# Tuning an antibody against a Pseudoalteromonas tail fiber assembly protein

The target was a tail fiber assembly protein, or possibly one domain of it, from an unclassified Pseudoalteromonas. Its binding site was mostly helical, with an arginine-rich patch and a neighboring loop.

Target sequence: MLLSGTLNGKKVCNIEASSDLITEVQKVELQKSVDRLCLRKKRNALISKYDWTQMPDAPLTQEQKVVWSEYRQALRDLPQQFEDIHDAVWPVAPNA

Starting antibody Fv: VH: EVKLHQSGAELVNPGASVKISCKAPGYTFTDFFMEWVKQRPGHGLEWIGEIFPGDGDTNYNEKFKDKATFTADTSSNTAYMQLSSLTSDDSAVYYCAKSPFAYWGQGTTVTVSS VL: DIELTQSPSSMYASLGERVTITCKASQDIDNYVNWFQQKPGKSPKTLIYHASILLDGVPSRFSGSGSGQDYSLIISSLEFEDMGIYYCLQSFGWPYTFGGGTKLELK

Folding the sequences together gives this model.
């Protein structure tokens, strides 16, 4: 089972959760932290990918800039809209 | 106008800590990552990490994870980087930069006395 | 980590000359490349972001091109004020990394 999240103060993704050395309660708590971290990493990557659309000199019309700004705002809000990240509905990029 | 202004030069003893500020007026502070970069002669430029002031989320270069700590104060539009347990290897110029590295602060020189 | 190899490490060029500086990434970085200039004792000044977008206020003689792993900064007609060190930077993947720099000097 591959997990991603914070383990021993380190940010990790796609690690093997195979150890007999942790309790079932610790596995559940780790999985919750891992799920949340992965959501934030994916969200952060999409925000960073489209930072250029917010620059004044980006080759976009004003209407396009507004659409990209709304997409980015939806990304910023995503982690706080869902207590269970498995219910998250990702916004769709305007070019899609 | 985006104009990043960093705190002044620091001369510090080994083992101490220093906290560098980066005041970031001229844009919506909570909407963009703030990047932190180290520059030393002979070692080039190194990315330390970033903070998203909107929710305080951080991403650290693994090399600096035990050295640097980022915070942000949204009431003052100011990002901070604390460097801990300073050694001579931490003597450098440190920059903040607004994502996507479009605007850079003026730099803060940290000198760790030998 | 994604390595960026800049070429040349230094060069001399004449006023009015076309200058090309290259940045090769160790993997495809999907145009997430910035170019910036740094003069001695000064902070970096970004010229190009997202491979080819010229930052407002940067002279039009600067341009960026490339795709995949291979990117270039081009100065169409060198001016005296263009002397300095040029760096590429990738923001495709963590940790973000920098090229080693290209020192541009007047011939």
């Amino acid at each position: 089972m591959l997990l991603s999240g914070t383990l021993n103060g380190k940010k990790v993704c796609n690690i093997e959760a195979s150890s007999d050395l942790i309790t079932e309660v610790q596995k559940v708590e780790l999985q919750k932290s891992v799920d949340r971290l992965c959501l934030r990493k994916k969200r952060n990557a999409l925000i960073s990918k489209y930072d250029w659309t917010q620059m004044p000199d980006a080759p976009l019309t004003q209407e396009q800039k507004v659409v990209w700004s709304e997409y980015r705002q939806a990304l910023r809000d995503l982690p706080q809209q869902f207590e269970d990240i498995h219910d998250a509905v990702w916004p769709v990029a305007p070019n899609a | 106008e985006v104009k990043l202004h960093q705190s002044g030069a620091e001369l510090v003893n080994p083992g101490a800590s220093v906290k560098i500020s980066c005041k970031a007026p001229g844009y919506t502070f909570t909407d963009f990552f703030m990047e932190w970069v180290k520059q030393r002669p002979g070692h080039g430029l190194e990315w330390i990490g970033e903070i998203f002031p909107g929710d305080g989320d951080t991403n650290y270069n693994e090399k600096f994870k035990d050295k640097a700590t980022f915070t942000a104060d949204t009431s003052s539009n100011t990002a901070y980087m604390q460097l801990s347990s300073l050694t001579s290897d931490d003597s450098a110029v440190y920059y903040c930069a607004k994502s996507p590295f479009a605007y850079w602060g003026q730099g803060t020189t940290v000198t760790v006395s030998s | 980590d994604i390595e960026l190899t800049q070429s040349p490490s230094s060069m001399y060029a004449s006023l009015g000359e076309r200058v090309t500086i290259t940045c090769k990434a160790s993997q495809d970085i999907d145009n997430y490349v910035n170019w910036f200039q740094q003069k001695p004792g000064k902070s970096p000044k970004t010229l190009i972001y997202h491979a080819s977008i010229l930052l407002d206020g940067v002279p039009s003689r600067f341009s960026g091109s490339g795709s995949g792993q291979d990117y270039s900064l081009i100065i169409s007609s060198l001016e005296f004020e263009d002397m300095g060190i040029y760096y590429c930077l990738q923001s495709f993947g963590w940790p973000y990394t920098f090229g080693g720099g290209t020192k541009l000097e007047l011939k």

All structures and outcomes here were model predictions, and none was tested experimentally. Numbering runs sequentially along each chain, and antibody residues are marked VH or VL. Each candidate was built on, and compared with, the parent sequence, meaning the best design up to that point.

## The heavy chain and the target helices

The first candidate combined VH D55F and P100G. VH D55 had formed salt bridges with target R40 and R43, while VH P100 rested against target D51 and M55. This antibody was predicted to underperform the parent sequence in binding. No reliable pose emerged, but lost charge pairing and a floppier loop were both plausible costs.

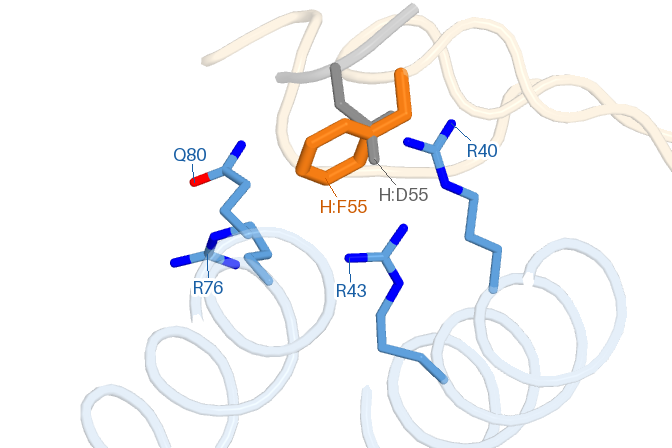
VH D55F near target R40 and R43, with the old side chain gray, the new one orange and target residues blue. Throughout, dashed lines are the polar contacts of just the one model drawn; a bond that most other predictions lack is treated as absent in the text.

VH F52W and D57H came next. VH F52 had touched target I47 and R76, and VH D57 lay against target R40 and hydrogen-bonded to N44. Predicted binding was reduced, and the complex could not be placed with confidence. Tryptophan may have crowded the site, or histidine may have been a poor substitute for an acid near arginines.

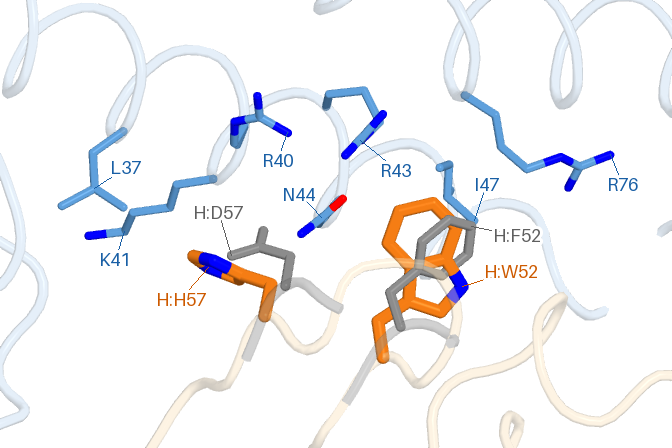
VH F52W and D57H near target R40, N44, I47 and R76.

VH F33L and Y103D replaced aromatic rings, the former against target N44 and I47, the latter against target M55. For modelled binding, the pair was detrimental. The pose was uncertain, though both mutations gave up nonpolar surface that might have mattered.

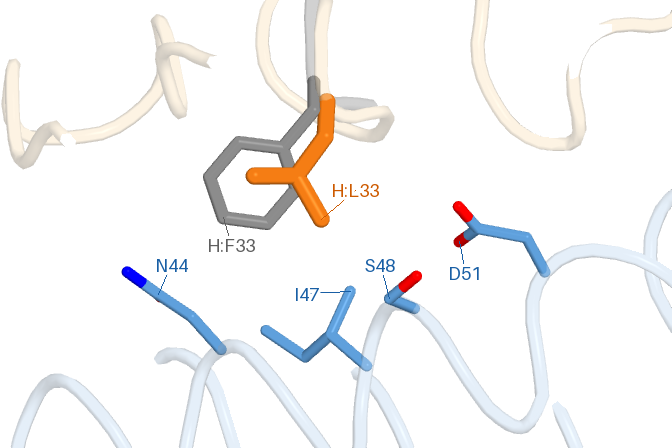
VH F33L near target N44 and I47.

VH D57S changed the acid beside target R40 and N44, while VL Y32V removed a ring that touched target K49 and hydrogen-bonded to its backbone. Predicted affinity roughly equaled that of the parent sequence, which was retained. The serine kept the bond to target N44, and the valine made no lasting contact, suggesting that the K49 interaction was dispensable.

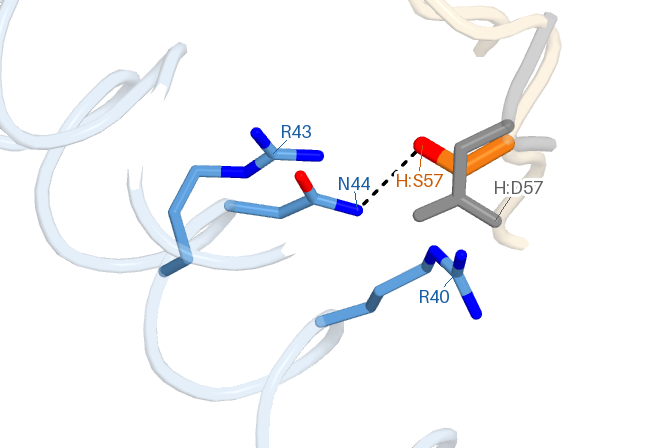
VH D57S near target R40, R43 and N44.

VL Y32W enlarged that same ring, together with VH D31E. VH D31 had formed a salt bridge with target R76 and a backbone hydrogen bond to R72. The candidate was predicted to bind less well than the parent sequence and had no dependable pose. Both mutations added bulk, so either could have disturbed the fit.

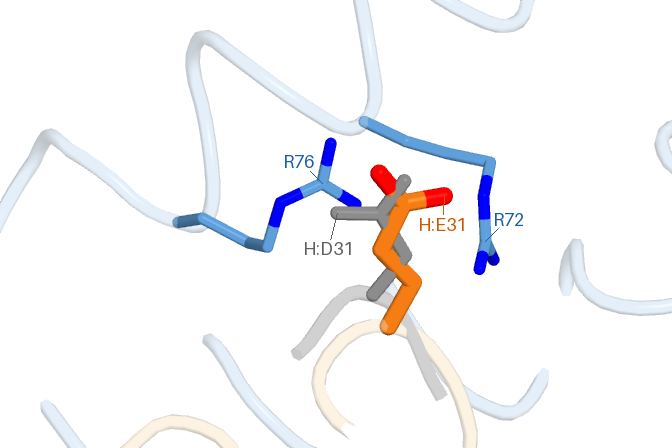
VH D31E near target R72 and R76.

VH F52L, on its own, replaced the ring against target I47 and R76. Predicted binding improved greatly, and this became the parent sequence. The leucine only grazed target R43, I47 and R76, so added contact did not explain the gain. A smaller nonpolar side chain may have let the surrounding residues settle better.

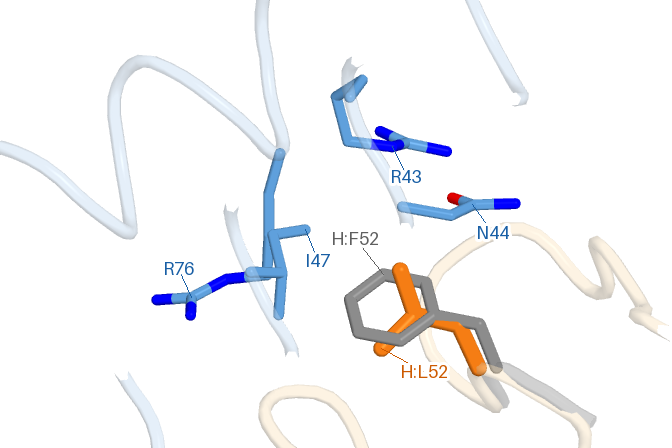
VH F52L near target R43, I47 and R76.

## The target loop and CDR-H3

VL Y49H and I53L both faced the target loop. VL Y49, a framework residue, had touched target W52, M55 and D57, hydrogen-bonding to D57 and the A58 backbone. VL I53 lay against target D57 and P59. The pair was beneficial for predicted binding, and both were carried forward. The histidine kept all but the A58 bond, and the leucine rested on target P59. VL D56 lost a backbone bond to target D57 but also ceased to crowd that like charge, which may have helped.

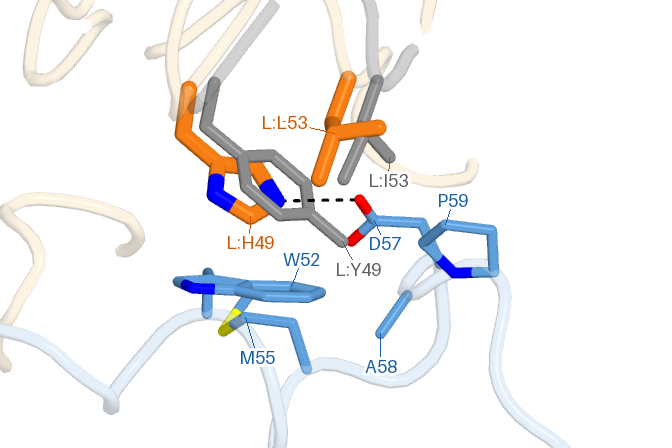
VL Y49H and I53L near target W52, M55, D57 and P59.

VH P100R altered the proline against target D51 and M55, and VL D56R reversed a charge that skimmed target P56 and D57. Predicted affinity trailed far behind that of the parent sequence, with no trustworthy pose. Although both arginines were introduced near target acids, their size or the loss of proline may have outweighed any attraction.

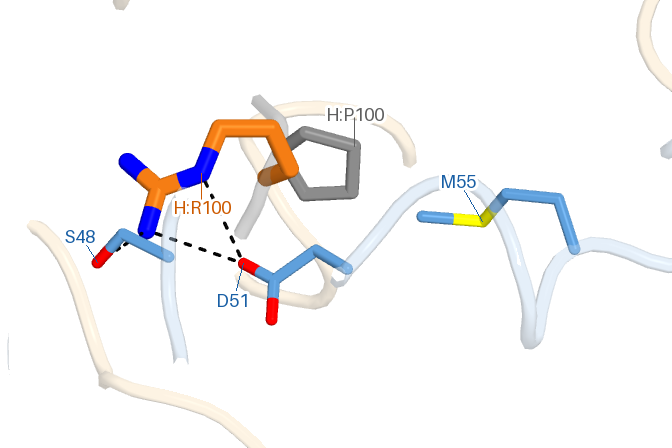
VH P100R near target S48, D51 and M55.

VH D57F was paired with the reversion VL H49Y. VH D57 by then formed salt bridges with target R40 and R43 alongside its N44 bond, and VL H49 touched target W52 and M55 and bonded to D57. This candidate greatly underperformed the parent sequence in modelled binding. The phenylalanine lay across target L37, R40, K41 and N44 without those polar links, while the tyrosine bonded to the target A58 backbone instead of D57. The lost polar interactions were a likely cost.

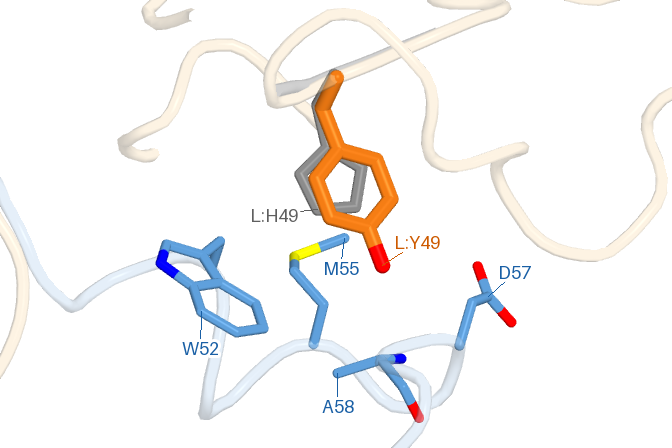
VL H49Y near target W52, M55, D57 and A58.

VH P100Q and A102L enlarged residues that sat against target M55, the proline also touching target D51. Computed binding fell sharply. The glutamine bonded to the target S48 backbone and the leucine still reached M55, but VH P100Q and Y103 no longer did. The added bulk probably disrupted the fit around that methionine.

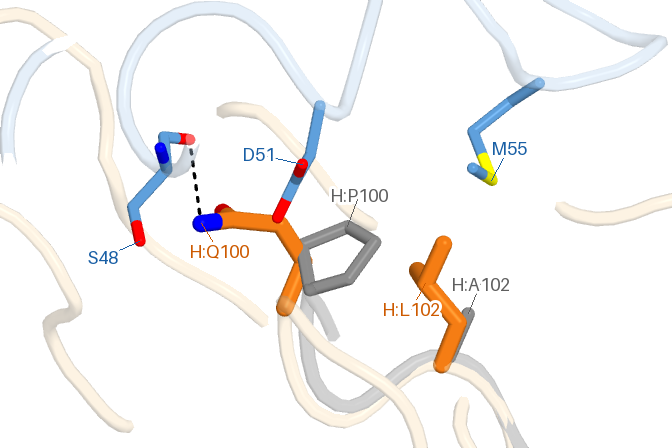
VH P100Q and A102L near target S48, D51 and M55.

VH S99T and P100L changed a serine hydrogen-bonded to target D51 and the adjacent proline. The combination was strongly detrimental to predicted binding. The threonine touched target M55, the leucine met target S48 and bonded to D51 through its backbone, and VH F32 and VL L55 gained contacts. These additions apparently could not make up for reshaping the loop.

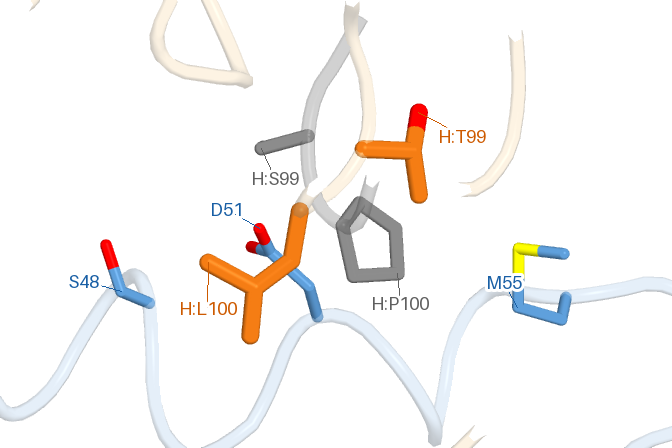
VH S99T and P100L near target S48, D51 and M55.

VH P100W replaced the proline again, alongside VL W94D, which removed a ring from target K41. Expected affinity lay far below that of the parent sequence. The new tryptophan met target D51 and W52, but the aspartate found no steady partner. The pose shifted, separating VH S99 from target D51 and VL H49 from target W52, perhaps to accommodate the large ring.

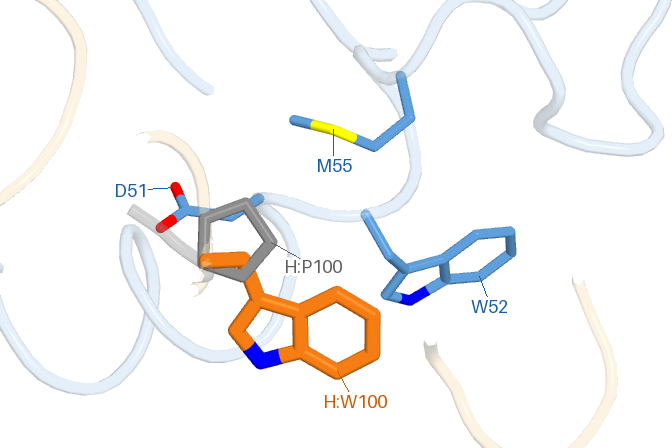
VH P100W near target D51, W52 and M55.

## Around the rim of the interface

VL L53P and Y96R changed a leucine resting on target P59 and a tyrosine lightly touching target S48. The candidate was predicted to bind more weakly than the parent sequence. The proline only brushed target D57, the arginine made little contact with S48, and VL W94 moved from target K41 to S48. Uncovering P59 may have contributed.

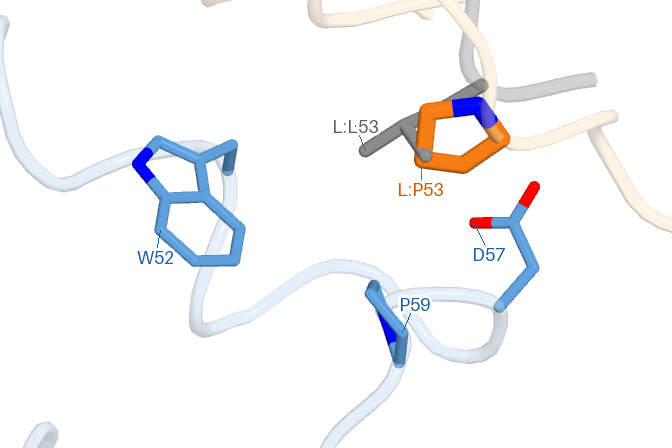
VL L53P near target W52, D57 and P59.

VH F32M and Y103H replaced the rings against target Q54 and M55, respectively. Predicted binding dropped steeply. The methionine met target D51 instead, and the histidine made no steady contact, suggesting that at least one of the original rings provided important support.

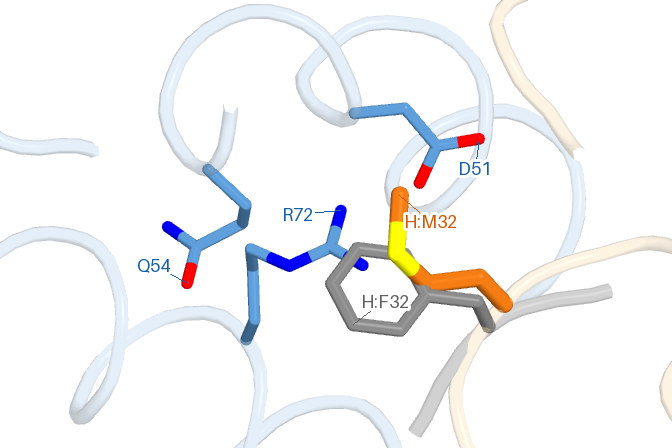
VH F32M near target D51 and Q54.

VH L52S shrank the leucine that skimmed target R43, N44, I47 and R76. For modelled binding, this was detrimental. The serine lost touch with the target, and VH D31 no longer nestled against target R76. The position seemed to need some nonpolar bulk, though less than phenylalanine supplied.

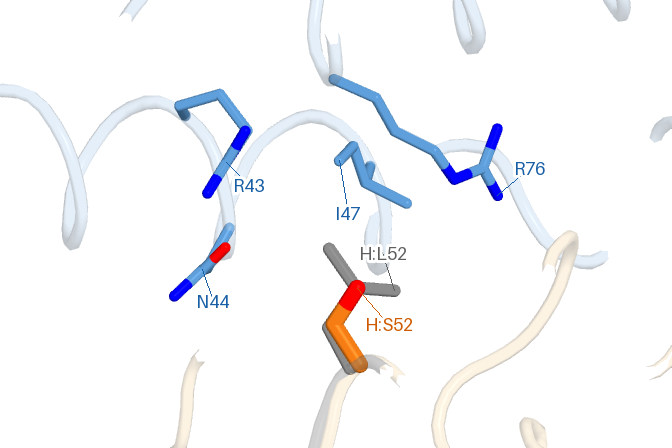
VH L52S near target R43, N44, I47 and R76.

VH S99A and VL Y32A removed the groups that hydrogen-bonded to target D51 and the K49 backbone, respectively. Predicted affinity exceeded that of the parent sequence, and both were kept. VH A99 brushed target D51 and VL A32 had no steady contact, but VL Y96 gained a hydrogen bond to target S48. The trimming may have allowed better seating, although neither mutation was tested alone.

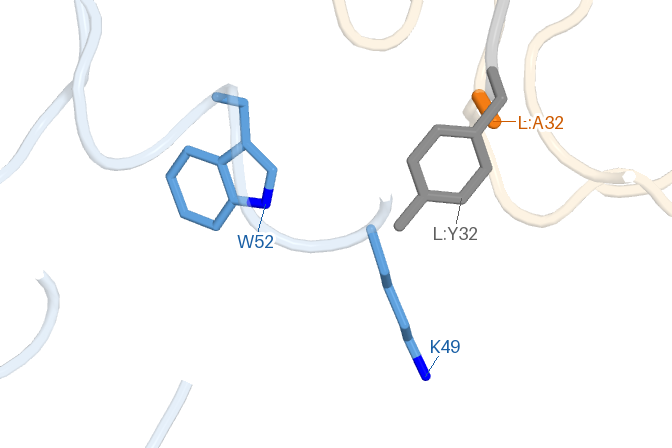
VL Y32A near target K49 and W52.

VH N59Y and Y103I changed an asparagine that grazed target N44 and the tyrosine against target M55. This antibody was predicted to bind far less well than the parent sequence. The new tyrosine only brushed target K11, and the isoleucine made no lasting contact, again pointing to the value of covering M55.

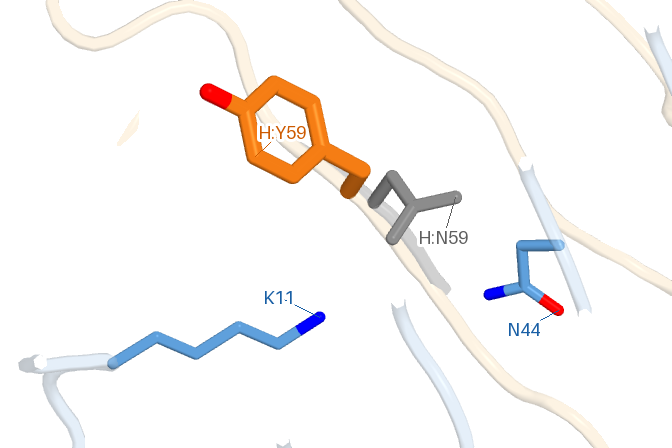
VH N59Y near target K11 and N44.

VL D56E lengthened the acid that lightly touched target P56 and D57. Predicted binding was essentially unchanged, so the parent sequence stayed. The glutamate settled against target P56 while VL Y96 lost its bond to target S48, changes that may have offset each other.

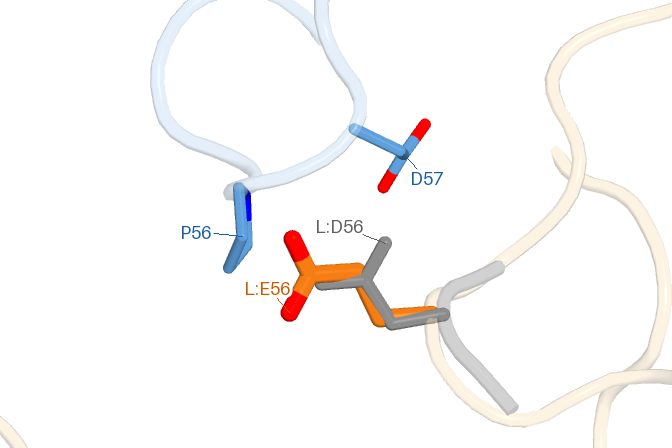
VL D56E near target P56 and D57.

## What this target wants from a binder

The best design carried VH F52L and S99A with VL Y32A, Y49H and I53L. It had a confidently modelled interface and was predicted to bind far better than the starting antibody.

Final sequence: VH: EVKLHQSGAELVNPGASVKISCKAPGYTFTDFFMEWVKQRPGHGLEWIGEILPGDGDTNYNEKFKDKATFTADTSSNTAYMQLSSLTSDDSAVYYCAKAPFAYWGQGTTVTVSS VL: DIELTQSPSSMYASLGERVTITCKASQDIDNAVNWFQQKPGKSPKTLIHHASLLLDGVPSRFSGSGSGQDYSLIISSLEFEDMGIYYCLQSFGWPYTFGGGTKLELK

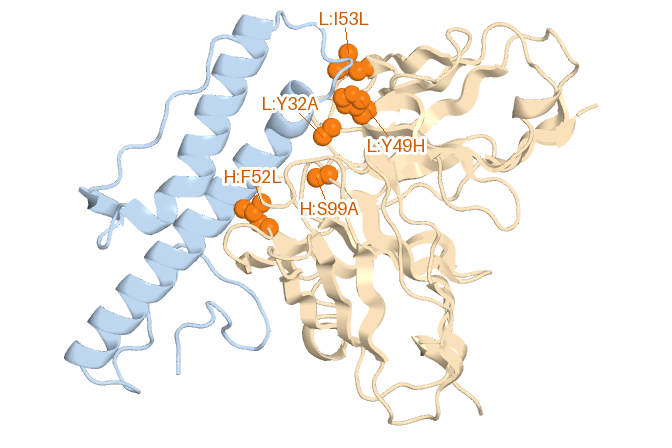
The final complex, with the target pale blue, the antibody pale orange and side chains that differ from the start as orange spheres.

The predictions favored acids facing the target's arginines: VH D31 at R76, and VH D55 and D57 at R40 and R43. Serine at VH 57 was tolerated in one pairing, keeping the bond to target N44. Nearby, VH 52 suited a medium-sized nonpolar side chain, with leucine beating both phenylalanine and serine. VH F32 and F33 supplied rings against target Q54, N44 and I47.

Around target M55, the models preferred VH P100, A102 and Y103. VL H49, H50 and L53 covered target W52 and the loop through P59, while VL W94 lay along target K41, N44 and A45, and VL Y96 bonded to target S48. Alanines at VH 99 and VL 32 worked well together.

The predictions argued against replacing VH P100 or Y103, or putting rings in place of the VH 55 and 57 acids. Every such candidate lost ground, although each also carried another mutation. Overall, the models favored matched charges and compact side chains over extra bulk, even when that bulk made new contacts.